Designing a Nanobody Against a DUF5329 Protein

The target is a DUF5329 domain-containing protein from Gammaproteobacteria. The site the nanobody occupies is formed by two helical stretches and a neighbouring loop. All structures and binding effects described here are computed, and none was measured in a laboratory.

Target sequence: MSRPARVIAILAALLAGTAYAVNDHAEIQHLLSTIGSSGCTFIRNGQDHPAEEAEDHLRMKYRRAGTRITTAEAFIERLASKSSWTGRPYLIRCGADAAVPSANWLTNRLDQFRTARSGT

Starting nanobody: QVQLQESGGGLVQAGGSLRLSCKASGIILSRYEVTWYRQAPGKERELVALIFTGGGSITVDSVKGRFTISRDNVQNTVYLEMNNLKPEDTAVYYCNALSFSAGLNYWGQGTQVTVSS

Predicted structure:
Amino acid sequence: MSRPARVIAILAALLAGTAYAVNDHAEIQHLLSTIGSSGCTFIRNGQDHPAEEAEDHLRMKYRRAGTRITTAEAFIERLASKSSWTGRPYLIRCGADAAVPSANWLTNRLDQFRTARSGT
Amino acid sequence: QVQLQESGGGLVQAGGSLRLSCKASGIILSRYEVTWYRQAPGKERELVALIFTGGGSITVDSVKGRFTISRDNVQNTVYLEMNNLKPEDTAVYYCNALSFSAGLNYWGQGTQVTVSS
Repeated sequence: MSRPARVIAILAALLAGTAYAVNDHAEIQHLLSTIGSSGCTFIRNGQDHPAEEAEDHLRMKYRRAGTRITTAEAFIERLASKSSWTGRPYLIRCGADAAVPSANWLTNRLDQFRTARSGT
Repeated sequence: QVQLQESGGGLVQAGGSLRLSCKASGIILSRYEVTWYRQAPGKERELVALIFTGGGSITVDSVKGRFTISRDNVQNTVYLEMNNLKPEDTAVYYCNALSFSAGLNYWGQGTQVTVSS
């Protein structure tokens, strides 16, 4: 009967694949920008850092990682979750709230951003 | 009982302005990060702006320079000031209050914004 459905599915998969790759870089840039704009305190190895310093630190790590980090999930898990020197989790404290693991906080930011970037 | 109530929506001509309010009862809203989302017909809900408990805020690129999110802790209210409105801003706007550390998440019912050309 009709053959256009197979062609459409193949093209859709290719377009979704390319859109996903572009969205991965945009997702990491969104996370970095959100860190710097948050006004929260970022805690590494027991030391408090302002949001802008935390952004700069993570941008340096992301730059040094080069092609080894290609997804937002890998960025969070491998670069933004804990100190490679001490193994201590990175923490974030916003306002009067208790400090939380940066991995959990960033995963929530990613989910918020993906909701905004999902198609209809 | 916790309630978030959006208000300030309505019909406005392109280029116009509106201020949305998200007023809370049953919680101290300054202890929550507050997000404005919007959903146009047939589309998924999207992030518009977010204000953190630490005082920082973000807006998405499509509304940057036109929309501003702010808090009034005395009124227990978060605002979205929308300037230079465009027909593509037509949507139902929802506020969301999140206490990440407590795992609490509340939604308002939404307010309609319609921008005519």

Residues are numbered sequentially along each chain, without an antibody numbering scheme. Every substitution is in the nanobody, whose binding loops are CDR1, CDR2 and CDR3. Each mutant is built from and compared with the baseline, the best design so far, which at first is the starting nanobody.

Problem: F52, in CDR2, packs against the target's T34, S38, W105 and R109. What does F52W do?

Solution: It is predicted to destabilize the complex severely and is discarded. No reliable binding arrangement emerges. The larger ring system of tryptophan may not fit between the target's helices.

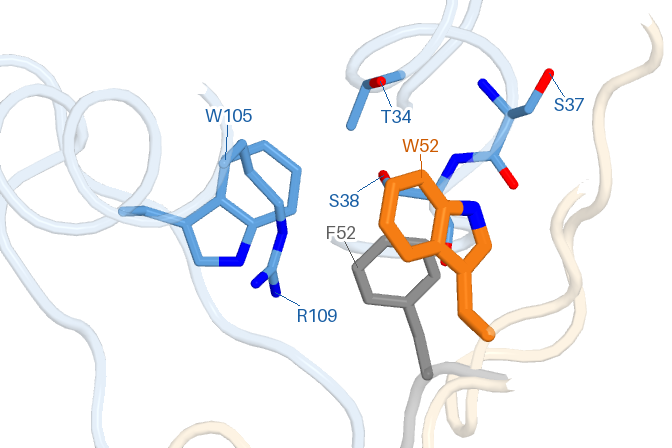
F52W beside target T34, S38, W105 and R109, with the old side chain gray, the new one orange and target residues blue. Here and below, any dashes link polar atoms that lie close in one sampled model; only those that persist from model to model count as bonds in the text.

Problem: I58, also in CDR2, rests on target T34. How does its isomer fare in I58L?

Solution: Predicted binding is weaker, so I58 stays. Leucine contacts target S33 instead of T34, suggesting that a side chain branched close to the backbone fits this helix better.

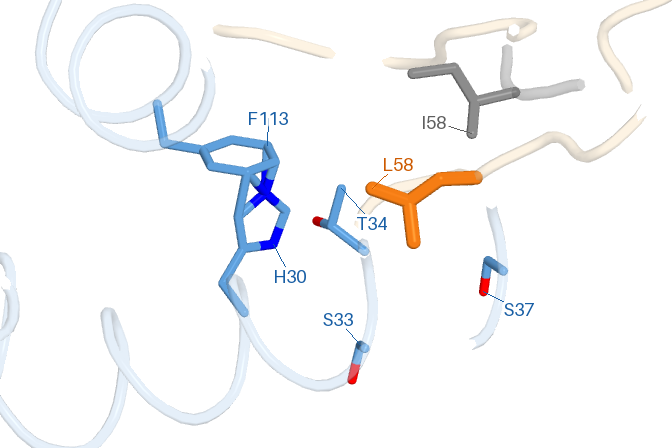
I58L with target H30, S33, T34 and S37.

Problem: G56 in CDR2 shares a backbone hydrogen bond with target S38, and F100 in CDR3 lies against target V100, N104, W105 and N108. What follows from G56Y with F100W?

Solution: The pair is predicted to be very harmful, and the baseline stands. The nanobody cannot be placed with confidence. Both substitutions add bulk at existing contacts, so either could cause crowding.

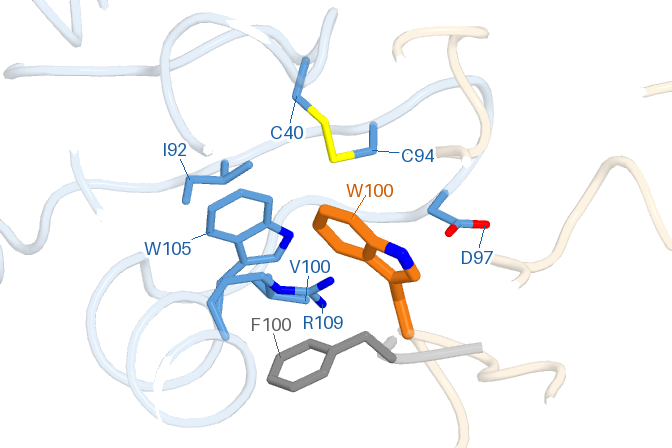
F100W laid onto the baseline pose, near target V100, W105 and R109.

Problem: In CDR2, T53 hydrogen-bonds to the backbone of target C94, while G54 grazes target S38, G39, C94 and G95. L98 in CDR3 brushes target N108. What happens with T53I, G54K and L98F?

Solution: Predicted binding is far weaker, and the set is dropped. With no dependable structure of the complex, the cause cannot be traced to any one substitution.

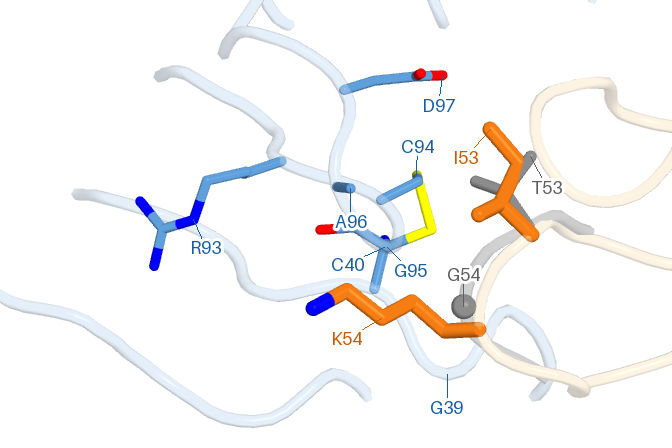
G54K and T53I laid onto the baseline pose, near target G39, C94 and G95.

Problem: F52Y, G56D and F100R alter both rings that touch target W105, along with the glycine bonded to target S38. How does the complex respond?

Solution: This mutant is predicted to destabilize it greatly and is set aside. No convincing pose is found. Burying a hydroxyl or new charges may be costly, though the three effects cannot be separated.

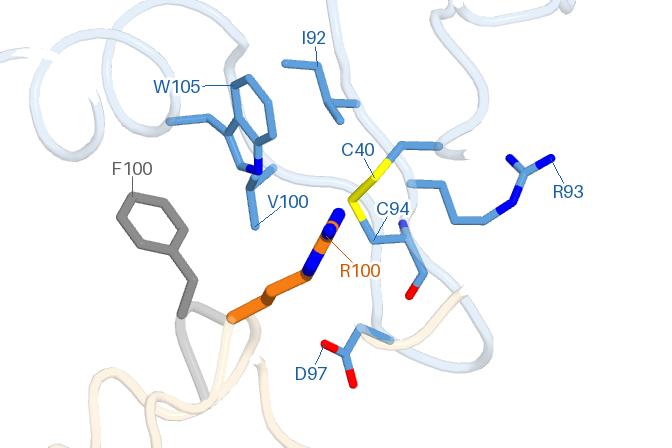
F100R laid onto the baseline pose, near target D97, V100 and W105.

Problem: F52Y and F100G change the same two rings, and T53L replaces the threonine bonded to target C94. What is their joint effect?

Solution: They are predicted to impair binding sharply, so none is kept. The nanobody's position becomes uncertain. Stripping away the F100 side chain plausibly costs packing, but the other substitutions may contribute.

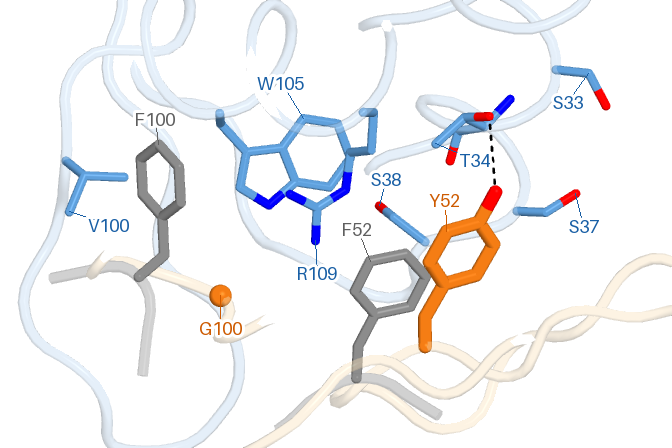
F52Y and F100G with target T34, S38, V100 and W105.

Problem: F52 spans the target's helices, T53 bonds to target C94, and L98 just reaches target N108. What do F52L, T53L and L98H do together?

Solution: The combination is predicted to be harmful and is not carried forward. L52 retains only target S38, and L53 touches target C94 without the hydrogen bond. H98 and nanobody T35 gain hydrogen bonds to target N108 and Q112, respectively, and I58 reaches target S37, but these gains apparently fail to cover the losses.

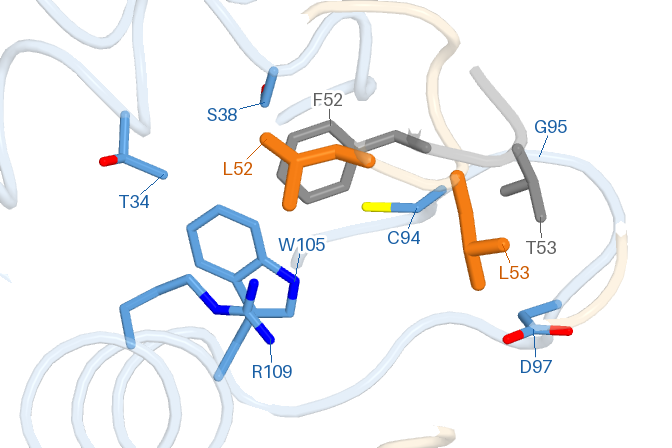
F52L and T53L with target S38, C94 and W105.

Problem: E33 in CDR1 forms a salt bridge with target R109. What is the effect of E33D?

Solution: It is predicted to impair binding, so E33 remains. The salt bridge survives and nanobody T35 gains a hydrogen bond to target Q112, so the contacts do not explain the result. Aspartate's shorter reach may strain the pairing.

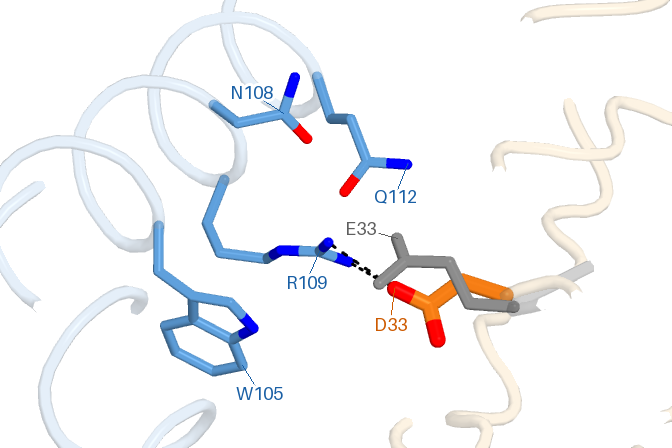
E33D with target W105, N108, R109 and Q112.

Problem: L50 in CDR2 lightly touches target R109 and Q112, close to where F52 meets the helices. How do L50P and F52M fare?

Solution: Predicted binding is much weaker, and the baseline is unchanged. There is no trustworthy pose to inspect. Proline may distort the backbone, or flexible methionine may be a poor replacement for a flat ring.

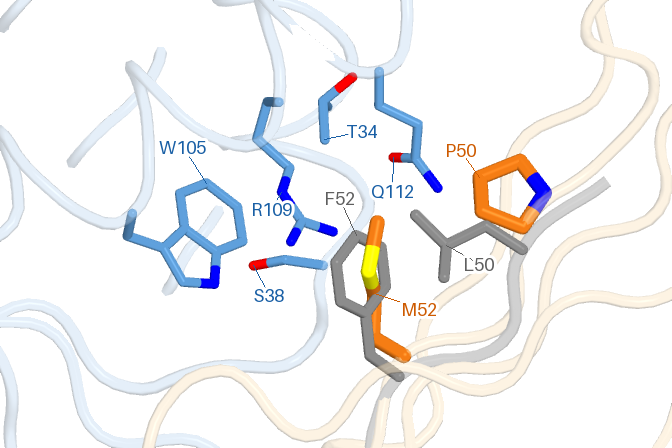
F52M and L50P with target T34, W105, R109 and Q112.

Problem: G54 skims the target around G39 and C94, and F100 covers target V100, N104, W105 and N108. What comes of G54R with F100I?

Solution: The pair is predicted to destabilize the complex and is dropped. R54 hydrogen-bonds to the backbone of target G39, while I100 keeps only target W105 and N108. The nanobody shifts, gaining some contacts but breaking the backbone bonds from its G56 and S57 to target S38 and S37. Those broken bonds and the reduced packing probably outweigh the gains.

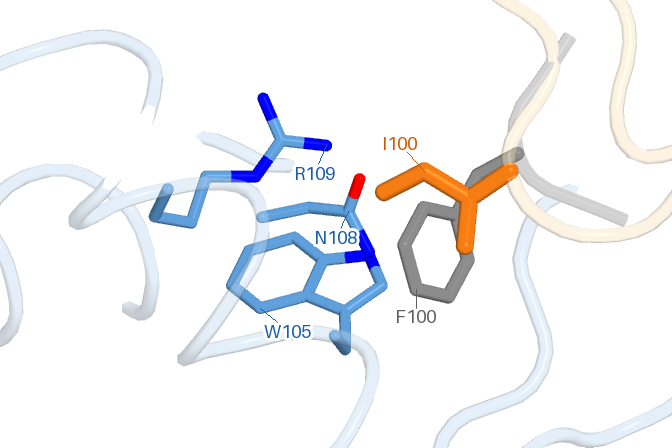
F100I near target W105, N108 and R109, with the baseline nanobody laid onto the new pose.

Problem: G54Y and F100W put large aromatic side chains at those same positions, by target G39 and W105. What is the outcome?

Solution: They are predicted to be highly harmful, and neither is retained. No pose is reliable. Both mutants containing F100W fare badly, which suggests a size limit, although it is never tested alone.

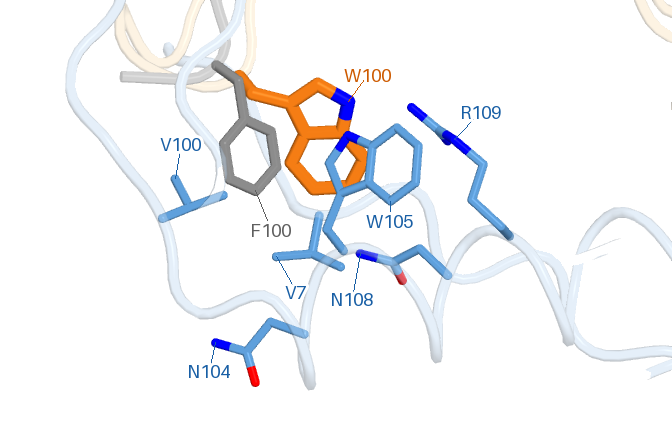
F100W with target V100, N104, W105 and N108.

Problem: S99 in CDR3 makes no consistent contact with the target. What does S99R do?

Solution: It is predicted to improve binding, and this mutant becomes the baseline. R99 forms a salt bridge with target D97, while nanobody E44 and S101 pick up contacts with target A116 and A98. The likely benefit is a long, positive side chain reaching an acidic loop residue that serine cannot.

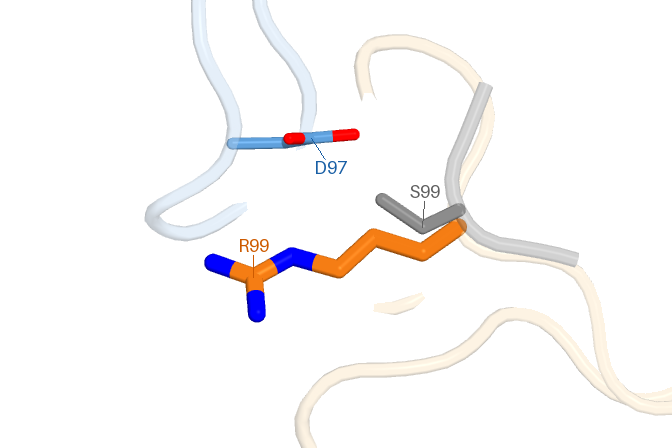
S99R with target D97.

Problem: A102, further along CDR3, has no lasting target contact either. How does A102K fare?

Solution: It is predicted to be harmless but brings no gain, so it is not adopted. K102 finds no steady partner. Elsewhere, gains such as I58 touching target S33 and S37 may balance losses such as the bond from T53 to target C94.

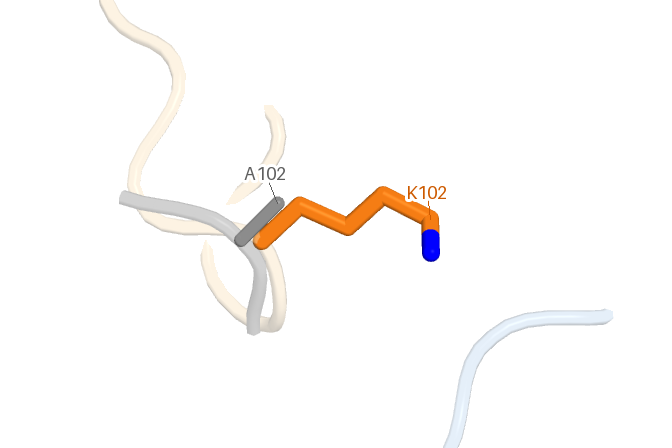
A102K, with no target residue close enough to be drawn.

Problem: S101 in CDR3 hydrogen-bonds to target D97 and touches target A98, whereas A102 and the CDR1 residue Y32 lack steady contacts. What results from Y32F, S101A and A102K?

Solution: Together they are predicted to stabilize the complex, and all three join R99 in the baseline. A101 packs against target D97, K102 grazes it, and F32 still has no partner. F52 gains target S37 but loses R109, I58 gains target S33 and S37, and T53 and G56 lose their hydrogen bonds. Since A102K alone makes no predicted difference, the benefit probably requires at least one of the other two substitutions.

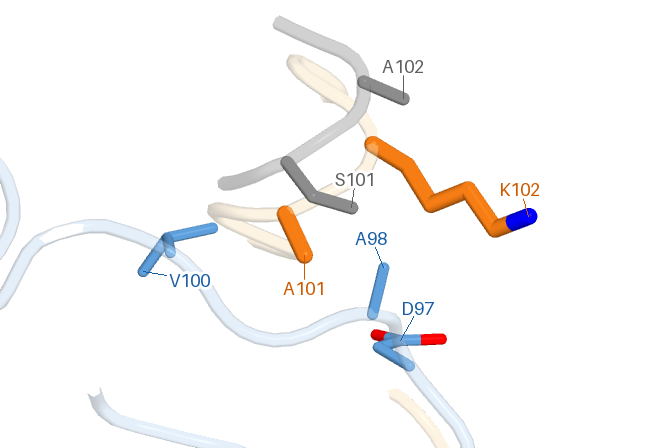
S101A and A102K with target D97, A98 and V100.

Problem: In this baseline, neither R31 in CDR1 nor T53 in CDR2 holds a steady target contact. What do R31L and T53I do?

Solution: The pair is predicted to be helpful and enters the baseline. I53 lightly touches target C94 and G95, L31 has no regular partner, and framework residue L47 now meets target F113. Isoleucine may suit a position that no longer makes a hydrogen bond, but neither substitution can be credited alone. T53I also appears in an earlier discarded mutant, so a poor combination need not rule out each of its members.

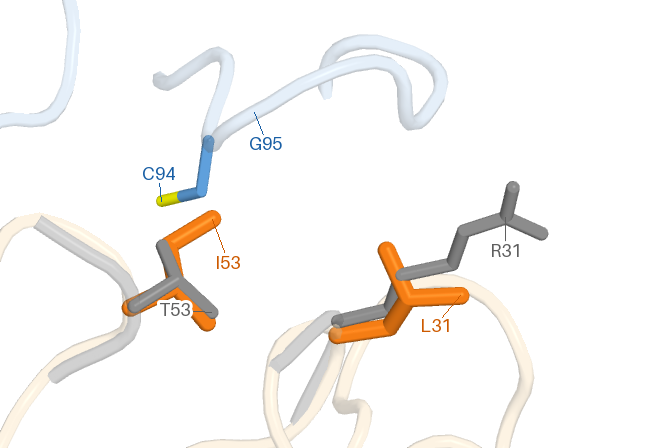
T53I and R31L with target C94 and G95.

Problem: E33 pairs with target R109, and I58 now lies along target S33, T34 and S37. What happens with E33D and I58D?

Solution: Predicted binding is far weaker, so both are rejected. No credible pose remains. E33D is already unfavorable alone in the starting design, and a charge in place of the nonpolar I58 plausibly adds to the damage.

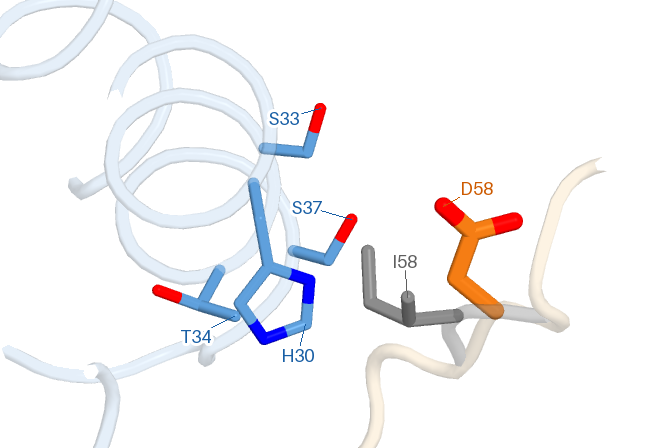
I58D laid onto the baseline pose, near target S33, T34 and S37.

Problem: E33 and R99 form salt bridges with target R109 and D97, while the nanobody's N105 in CDR3 has no steady contact. What is the effect of E33R, R99N and N105H?

Solution: They are predicted to impair binding severely, and the baseline holds. The complex cannot be modelled with confidence. Probably both salt bridges are lost, with R33 also repelled by target R109.

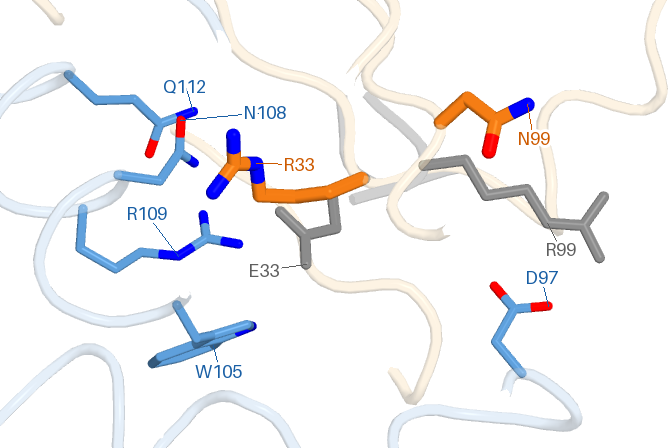
E33R and R99N laid onto the baseline pose, near target D97 and R109.

Problem: F52 now contacts target T34, S37, S38 and W105. What does F52L do on its own?

Solution: It is predicted to be harmful, so phenylalanine stays. Leucine keeps target T34, S37 and S38 but misses W105, and nanobody G54 gains a backbone bond to target S38. Losing the contact between aromatic rings is the likely cost.

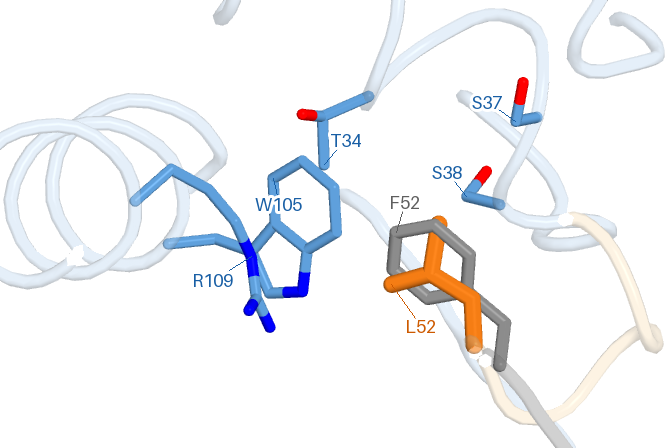
F52L with target T34, S37, S38 and W105.

Problem: I58 touches target S33, T34 and S37, and nanobody N105 has no regular partner. How do I58V and N105D fare?

Solution: Predicted binding is essentially unchanged, and the baseline is kept. V58 holds target S33 and T34 but not S37, and D105 makes no steady contact. Valine branches near the backbone as isoleucine does, which may preserve the fit against T34.

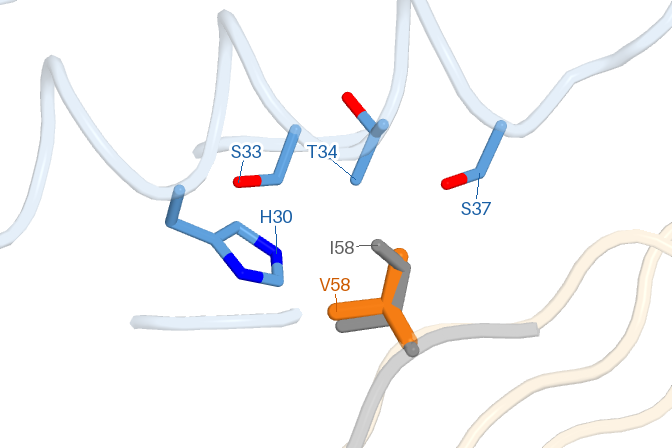
I58V with target H30, S33, T34 and S37.

The best design overall carries R31L, Y32F, T53I, S99R, S101A and A102K. Its predicted binding is far stronger than that of the starting nanobody, and its interface is modelled with confidence.

Final nanobody: QVQLQESGGGLVQAGGSLRLSCKASGIILSLFEVTWYRQAPGKERELVALIFIGGGSITVDSVKGRFTISRDNVQNTVYLEMNNLKPEDTAVYYCNALRFAKGLNYWGQGTQVTVSS

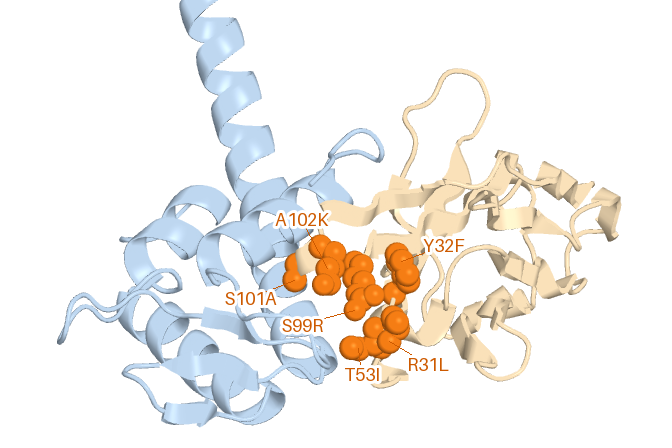
The whole final complex, with the target pale blue, the nanobody pale orange and the side chains that differ from the start as orange spheres.

Against this target, the predictions favor a packed core flanked by complementary charges. In the core, they favor phenylalanine at nanobody position 52, linking target T34, S37 and S38 with W105, and isoleucine or perhaps valine at 58, against target T34. Phenylalanine also appears to suit position 100, over target V100, N104, W105 and N108, though it is only ever replaced alongside other residues. For charge, they favor glutamate at 33 facing target R109 and arginine at 99 facing target D97. Nanobody A101 and K102 add contacts with D97, and L47 rests on target F113.

The predictions argue against enlarging or shrinking F52, shortening E33, and placing leucine at 58. With less certainty, because the evidence comes from combined substitutions, they also disfavor proline at 50, bulky residues at 54, replacing G56, a charge at 58, and removing the two salt bridges.